# Side-chain changes in a nanobody designed against 6-carboxy-5,6,7,8-tetrahydropterin synthase

The target was 6-carboxy-5,6,7,8-tetrahydropterin synthase.

Target sequence: MYTVAVTRDFIANHFLIGGDWGSENFPHAHHYVAEVSIESDQLDKHGYLVDIVEIEAALDKVVGYFRDSLLNDKEEFAGLNPSIEHFSRIINEKVIALIHPPGTGSLTIKLWENATCWAAYRKSF

Starting nanobody, numbered sequentially along the chain: QLQLVESGGGLVQAGGSMRLSCAASRNAISSYSGWHRQAPGKQRELVAKILDGIIDYADSVKGRFTISRDNTKNTVYLQMNSLKVEDTAVYYCAAFDEEDHEYYWGQGTQVTVSS

Predicted starting complex, target first:
């Protein structure tokens, strides 16, 4: 299995719903780091899984949509707490559609909300 | 909502040429535009795409097909040359709309290449 990965960082705001979460019930910011990684056994004729520039372009578009926003206002989070579990899945779904990786493999989004806490969502292609 | 309408498909002899068009209902093709195809009994596959000016082709069509777009007409094109029987499929246009951040598909146009 070959792996290629790209990261981007951004700031966005959220608050939690559906309970008494104390300060988390009020808008607050996180410094997120999103990592897209693609794993496959299949390379193109030039020896690439996917051109890194394509991965960067896709991740930049998706991150740019969420950067400096209140996540709770995005339609993708309607009725959901903006947890990094949900967020990693949403980022994955948007990124994989823009890249459309060839062959067979997986695309994983790993998302940190701080230096030590992360969630990931993996989608087969 | 963005709507995509493919046209230009039909019957063509092997070795021939055909141009497909995909008209978008508004200016929403500049970020991402793509062509996919699905042959009977097979999975839909990418043929060509443009992502922020980066053009990529499936290996099976490189050198024969050219993707392009005309932003003044909100239209994406696929010029198909040196057509083979293996190119027979329904061709689908795809685009990404920056306004709602959503990925859209057209309804498809049939291309049939006869020997």

All structures were computed, so every effect on binding is a prediction rather than a measurement.

## Trial 1: D56S

The D56S variant was predicted to bind better than the starting design. In the binder's CDR2, D56 had rested against target E54, bringing two negative charges together. Serine formed a hydrogen bond to that glutamate instead, and relief of the repulsion probably contributed to the gain. This variant became the incumbent.

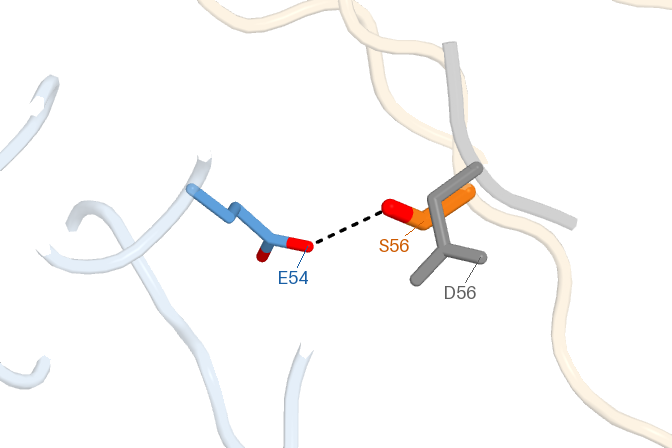
D56S beside target E54, with the old side chain in gray, the new one in orange and the target in blue. Throughout, dashed lines are the polar contacts of just the one model drawn; a bond that most other predictions lack is treated as absent in the text.

## Trial 2: H101D

With H101D, predicted affinity worsened sharply. H101 in CDR3 had lain against target V62, Y65 and K94, with hydrogen bonds to K94 and the K61 backbone. The variant could not be placed reliably on the target, perhaps because a short, charged side chain cannot cover the surface that a ring does. The incumbent was retained.

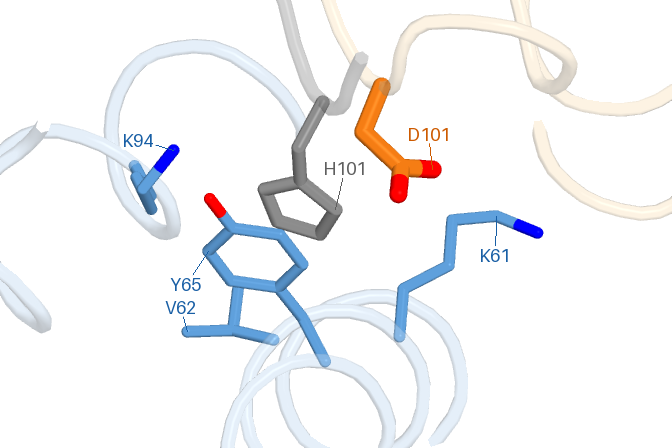
H101D laid onto the earlier design's pose, with target K61, V62, Y65 and K94.

## Trial 3: D52G and Y103W

Under D52G and Y103W, modelled affinity fell steeply. D52 in CDR2 had formed a salt bridge with target K61, and Y103 in CDR3 had contacted target A97. No dependable binding geometry emerged. The lost charge, a more flexible loop or the bulkier ring could each have been responsible, and neither change was kept.

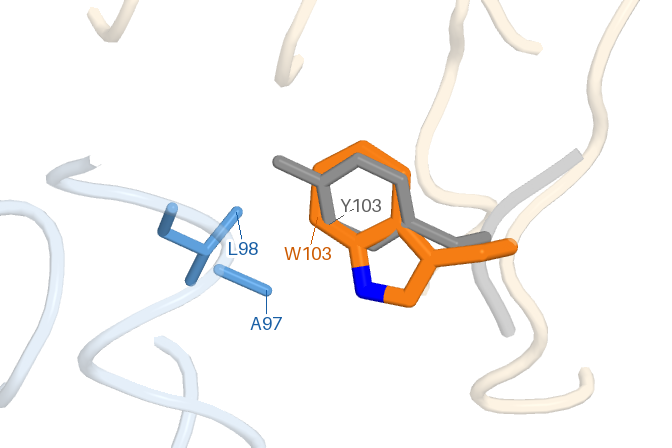
Y103W superimposed on the earlier design's pose, with target A97 and L98.

## Trial 4: H101F and Y103Q

The computed effect of H101F with Y103Q on affinity was beneficial. F101 gave up histidine's side-chain hydrogen bonds but kept the backbone bond to target K94 and nestled among target K61, V62, Y65, K94 and L98. Q103 only grazed target A97 and H100. Phenylalanine plausibly suited this patch of nonpolar groups and lysine stems, although the pairing left the source of the gain unresolved. Both changes were carried forward.

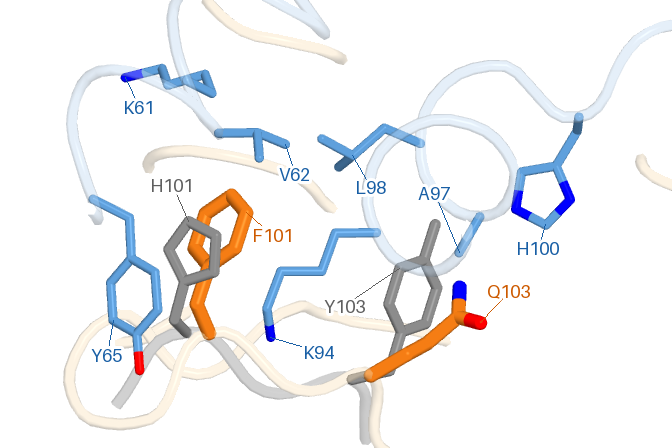
H101F and Y103Q with target K61, V62, Y65, K94, A97, L98 and H100.

## Trial 5: Y32K

Introduced into the incumbent, Y32K produced a large loss in predicted binding. Y32 in CDR1 had leaned on target L98 and H100 and hydrogen-bonded to the latter. The lysine variant yielded no convincing complex, possibly because it put a flexible, charged chain where a ring had covered a leucine. It was discarded.

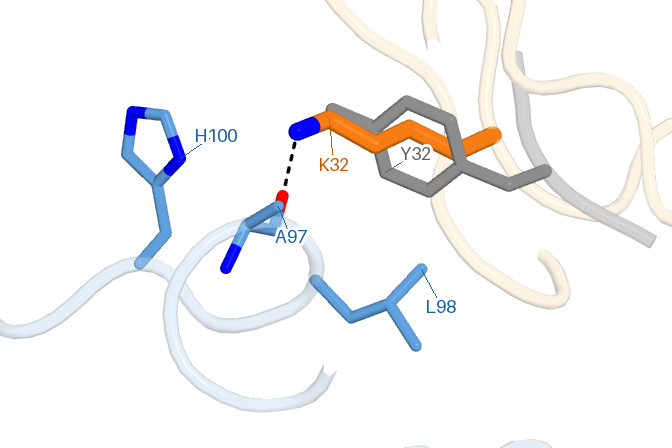
Y32K with target A97, L98 and H100.

## Trial 6: L51R

Compared with the incumbent, the L51R variant was predicted to bind far worse. L51 in CDR2 had sat against target A57 and A58, a helical surface with little to offer a long, charged side chain. That mismatch may explain why the variant had no reliable placement. Leucine stayed.

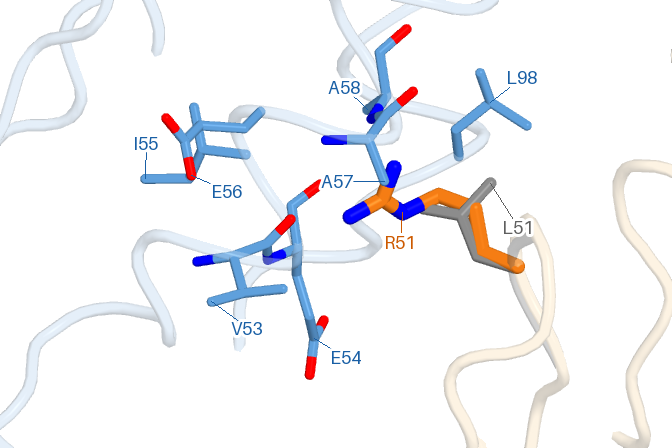
L51R laid onto the earlier design's pose, with target V53 through A58 and L98.

## Trial 7: L51I and S56Q

With L51I and S56Q, expected affinity worsened greatly. These CDR2 changes replaced the leucine against target A57 and A58 and the serine bonded to target E54, and the binding mode became uncertain. Either isoleucine's branching near the backbone or glutamine's extra length might have spoiled the fit. Neither was adopted.

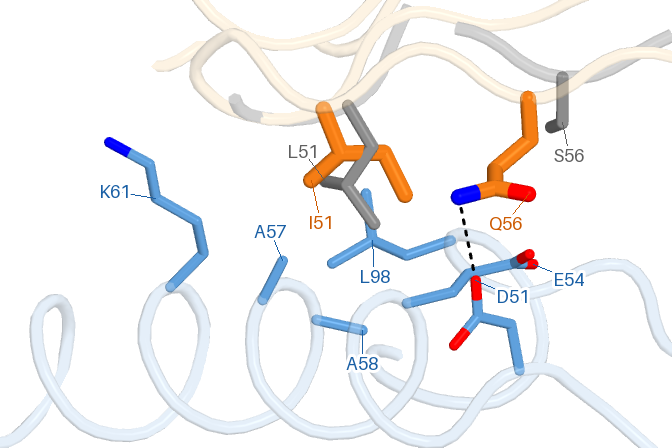
L51I and S56Q with target D51, E54, A57, A58, K61 and L98.

## Trial 8: E102L and Q103A

Under E102L and Q103A, computed affinity dropped far below the incumbent's. E102 in CDR3 had been close to the like charge of target E76 but had also formed a salt bridge with target K94, while Q103 had brushed target A97 and H100. Neither replacement held a steady contact. Losing the bridge may have outweighed any relief from repulsion, though the alanine could also have mattered. Both were dropped.

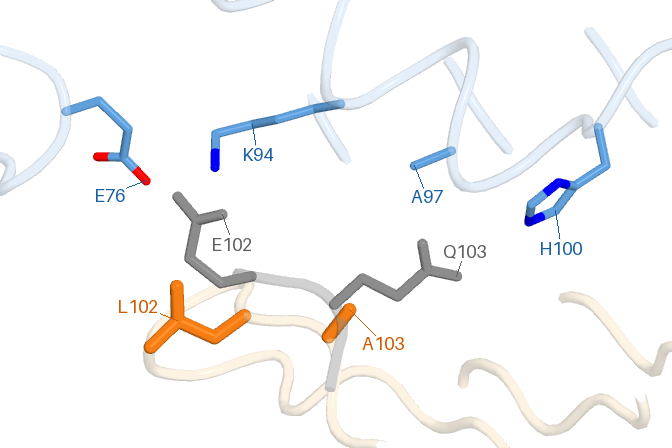
E102L and Q103A with target E76, K94, A97 and H100.

## Trial 9: L51D

The predicted effect of L51D on affinity was strongly detrimental. A carboxylate replaced the leucine that had covered target A57 and A58, and no trustworthy complex resulted. Taken with L51R, this suggested that the position tolerated charge of either sign poorly. The incumbent stood.

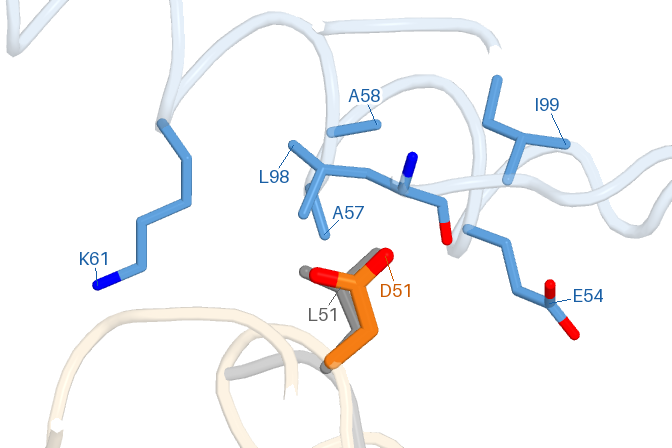
L51D overlaid on the earlier design's pose, with target E54, A57, A58, K61, L98 and I99.

## Trial 10: L51N

Placed in the incumbent, L51N left modelled binding about the same. Asparagine exchanged leucine's contacts with target A57 and A58 for hydrogen bonds to target E54 and the L98 backbone. Binder L46, in the framework, also shifted from target H100 to P102. The new bonds apparently offset the lost packing, but the change was not carried forward.

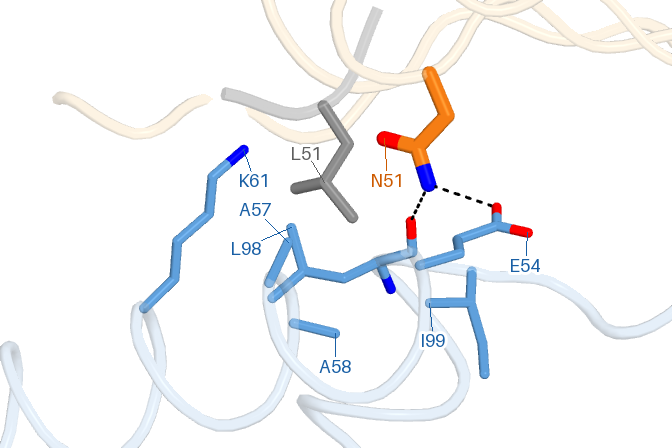
L51N with target E54, A57, A58, K61, L98 and I99.

## Trial 11: I54G

Against the incumbent, the I54G variant's predicted binding was worse. Binder I54 in CDR2 had made a hydrophobic contact with target V53, whereas glycine made no lasting contact. Uncovering the valine, and perhaps loosening the loop, likely accounted for the decline. Isoleucine was kept.

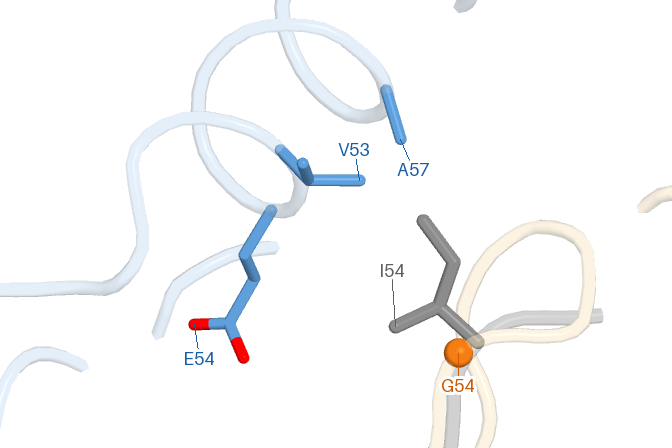
I54G with target V53, E54 and A57.

## Trial 12: D100S and F101Y

With D100S and F101Y, computed affinity worsened markedly. In CDR3, the backbone hydrogen bond from D100 to target Y65 gave way to a glancing contact from serine. Y101 bonded to the target K61 backbone and still met K61 and Y65, but lost target V62, K94 and L98. The added hydroxyl may have displaced the ring, although its effect could not be separated from that of D100S. The pair was rejected.

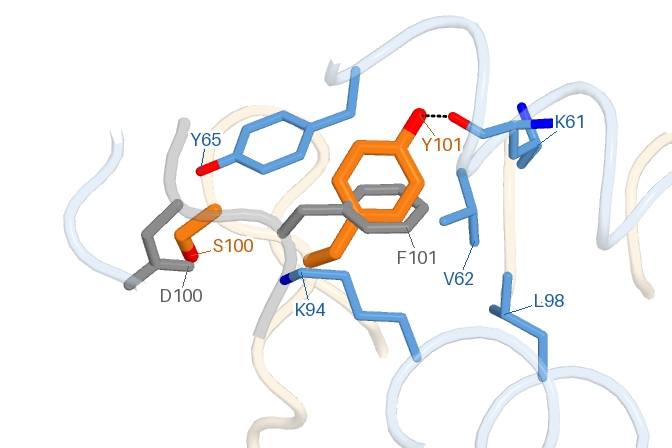
F101Y and D100S with target K61, V62, Y65, K94 and L98.

## Trial 13: S31F

Under S31F, predicted affinity rose. S31 in CDR1 had scarcely reached target K61, whereas phenylalanine lay against both K61 and L98, probably burying more nonpolar surface. CDR2 also adjusted: binder L51 moved from target A57 and A58 to E54 and L98, and the packing of binder D52 shifted from target K61 to A57. This variant became the incumbent.

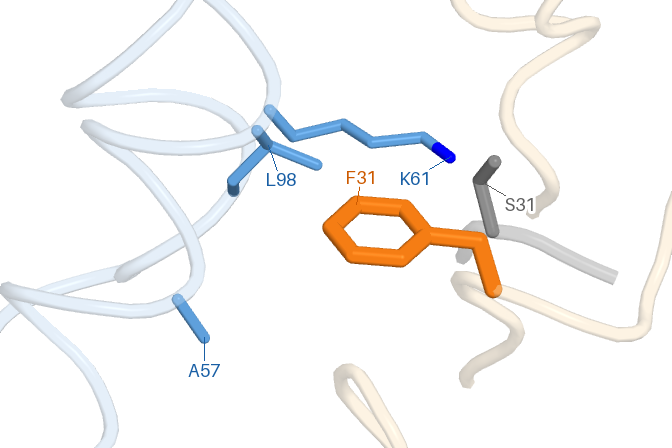
S31F with target A57, K61 and L98.

## Trial 14: S56A and F96I

The expected effect of S56A with F96I on affinity was detrimental. Binder position 56 touched target E54 only lightly as either serine or alanine. In CDR3, F96 had spanned target A97 and L98, while isoleucine reached only L98. Reduced coverage was a plausible cause, but CDR2 contacts also rearranged and neither change was tested alone. The incumbent remained.

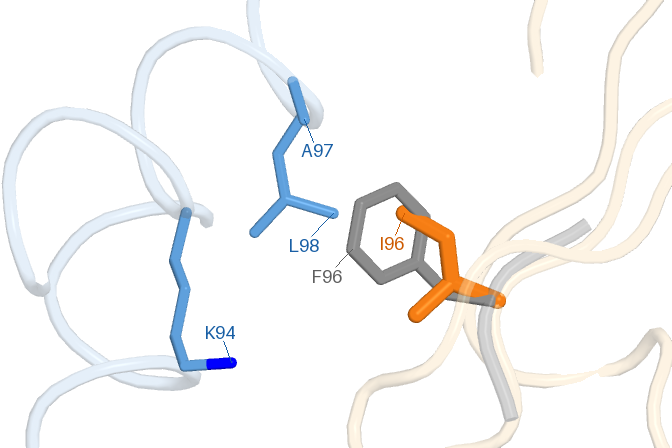
F96I with target K94, A97 and L98.

## Trial 15: F101H

Introduced into the incumbent, F101H produced essentially no net change in predicted binding. Histidine kept the contacts with target K61, V62 and Y65 and the backbone bond to K94. It traded packing against target K94 and L98 for a hydrogen bond to the K61 backbone, so the two rings appeared interchangeable in this background. F101 was retained.

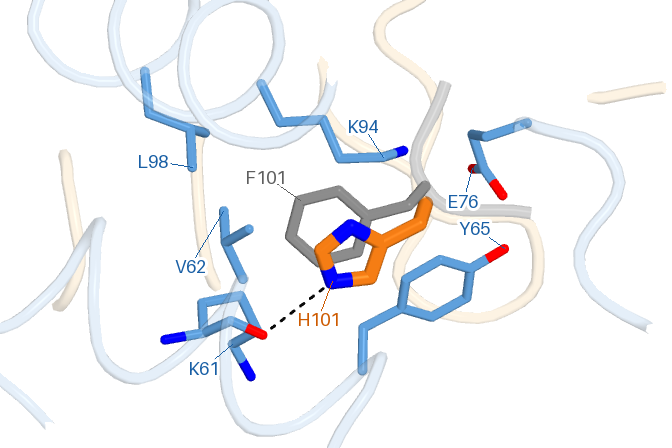
F101H with target K61, V62, Y65, E76, K94 and L98.

## Trial 16: S33A and Q103Y

The variant with S33A and Q103Y was predicted to bind better than the incumbent. The restored Y103 rested on target A97, which glutamine had only skimmed. Position 33 in CDR1 had no persistent target contact before or after. The ring's firmer packing may have helped, but an indirect effect of alanine could not be excluded. Both changes were carried forward.

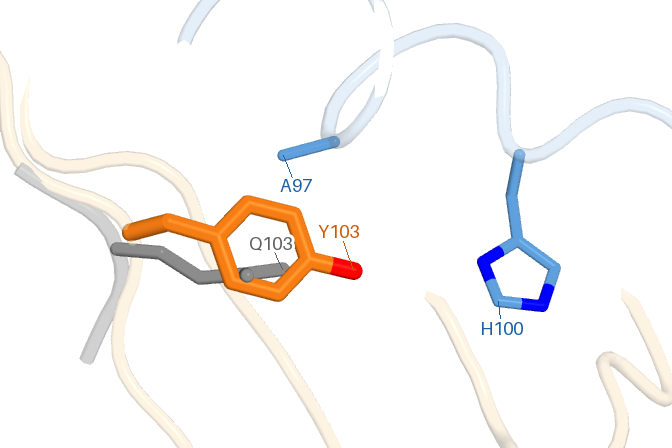
Q103Y with target A97 and H100.

## Trial 17: L51I and F101Q

With L51I and F101Q, modelled affinity worsened severely. Binder L51 had contacted target E54 and L98, and F101 had covered target K61, V62, Y65 and K94. The variant could not be positioned with confidence. Loss of the ring was a plausible cause, but L51I had also featured in the large loss of trial 7. Neither change was kept.

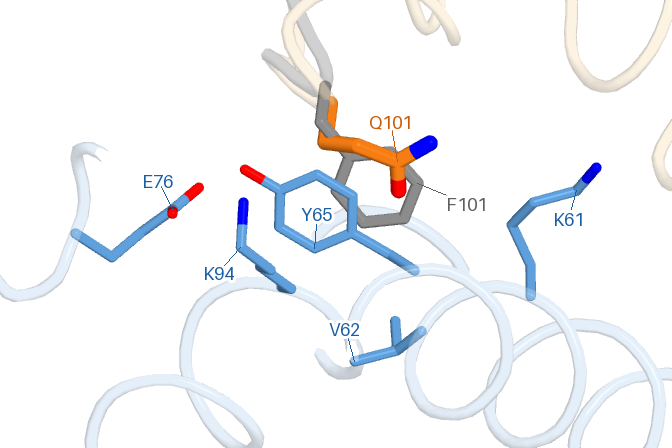
F101Q with target K61, V62, Y65, E76 and K94.

## The final design and what the predictions favored

The best design came from trial 16. It differed from the start by S31F, S33A, D56S and H101F and was predicted to bind far better, with a confidently modelled interface.

Final sequence: QLQLVESGGGLVQAGGSMRLSCAASRNAISFYAGWHRQAPGKQRELVAKILDGIISYADSVKGRFTISRDNTKNTVYLQMNSLKVEDTAVYYCAAFDEEDFEYYWGQGTQVTVSS

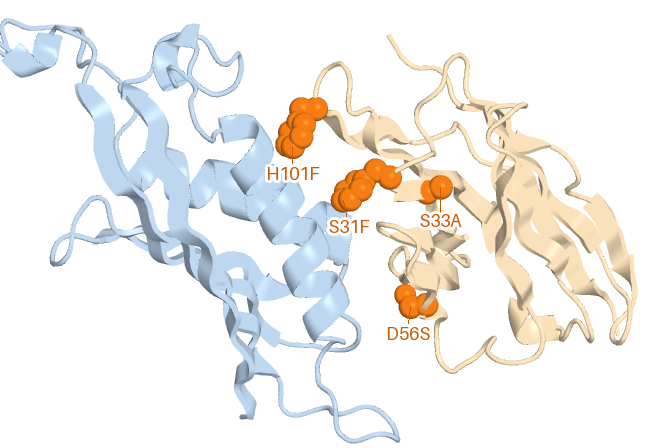
The final complex, with the target in pale blue, the binder in pale orange and side chains that differ from the start as orange spheres.

The predictions favored a binder that covered the target's helical surface with rings. Phenylalanine or histidine at 101 suited the patch around target K61, V62, Y65 and K94. Binder F31, Y32 and F96 gathered around target L98, with Y103 on neighboring A97. In CDR2, the models preferred hydrophobic I54 against target V53, uncharged leucine or asparagine at 51, and serine over aspartate at 56. Salt bridges from binder K49 to target E54 and from binder E98 to target K61 completed the interface, along with framework H36 and L46 against target H100, although none of these positions was varied.

The single changes to avoid, by these predictions, were a charged residue at 51, lysine at 32, aspartate at 101 and glycine at 54. Evidence against isoleucine at 51 or 96, tyrosine or glutamine at 101, and removal of the binder's D52 or E102 was less direct, because each came paired with another change.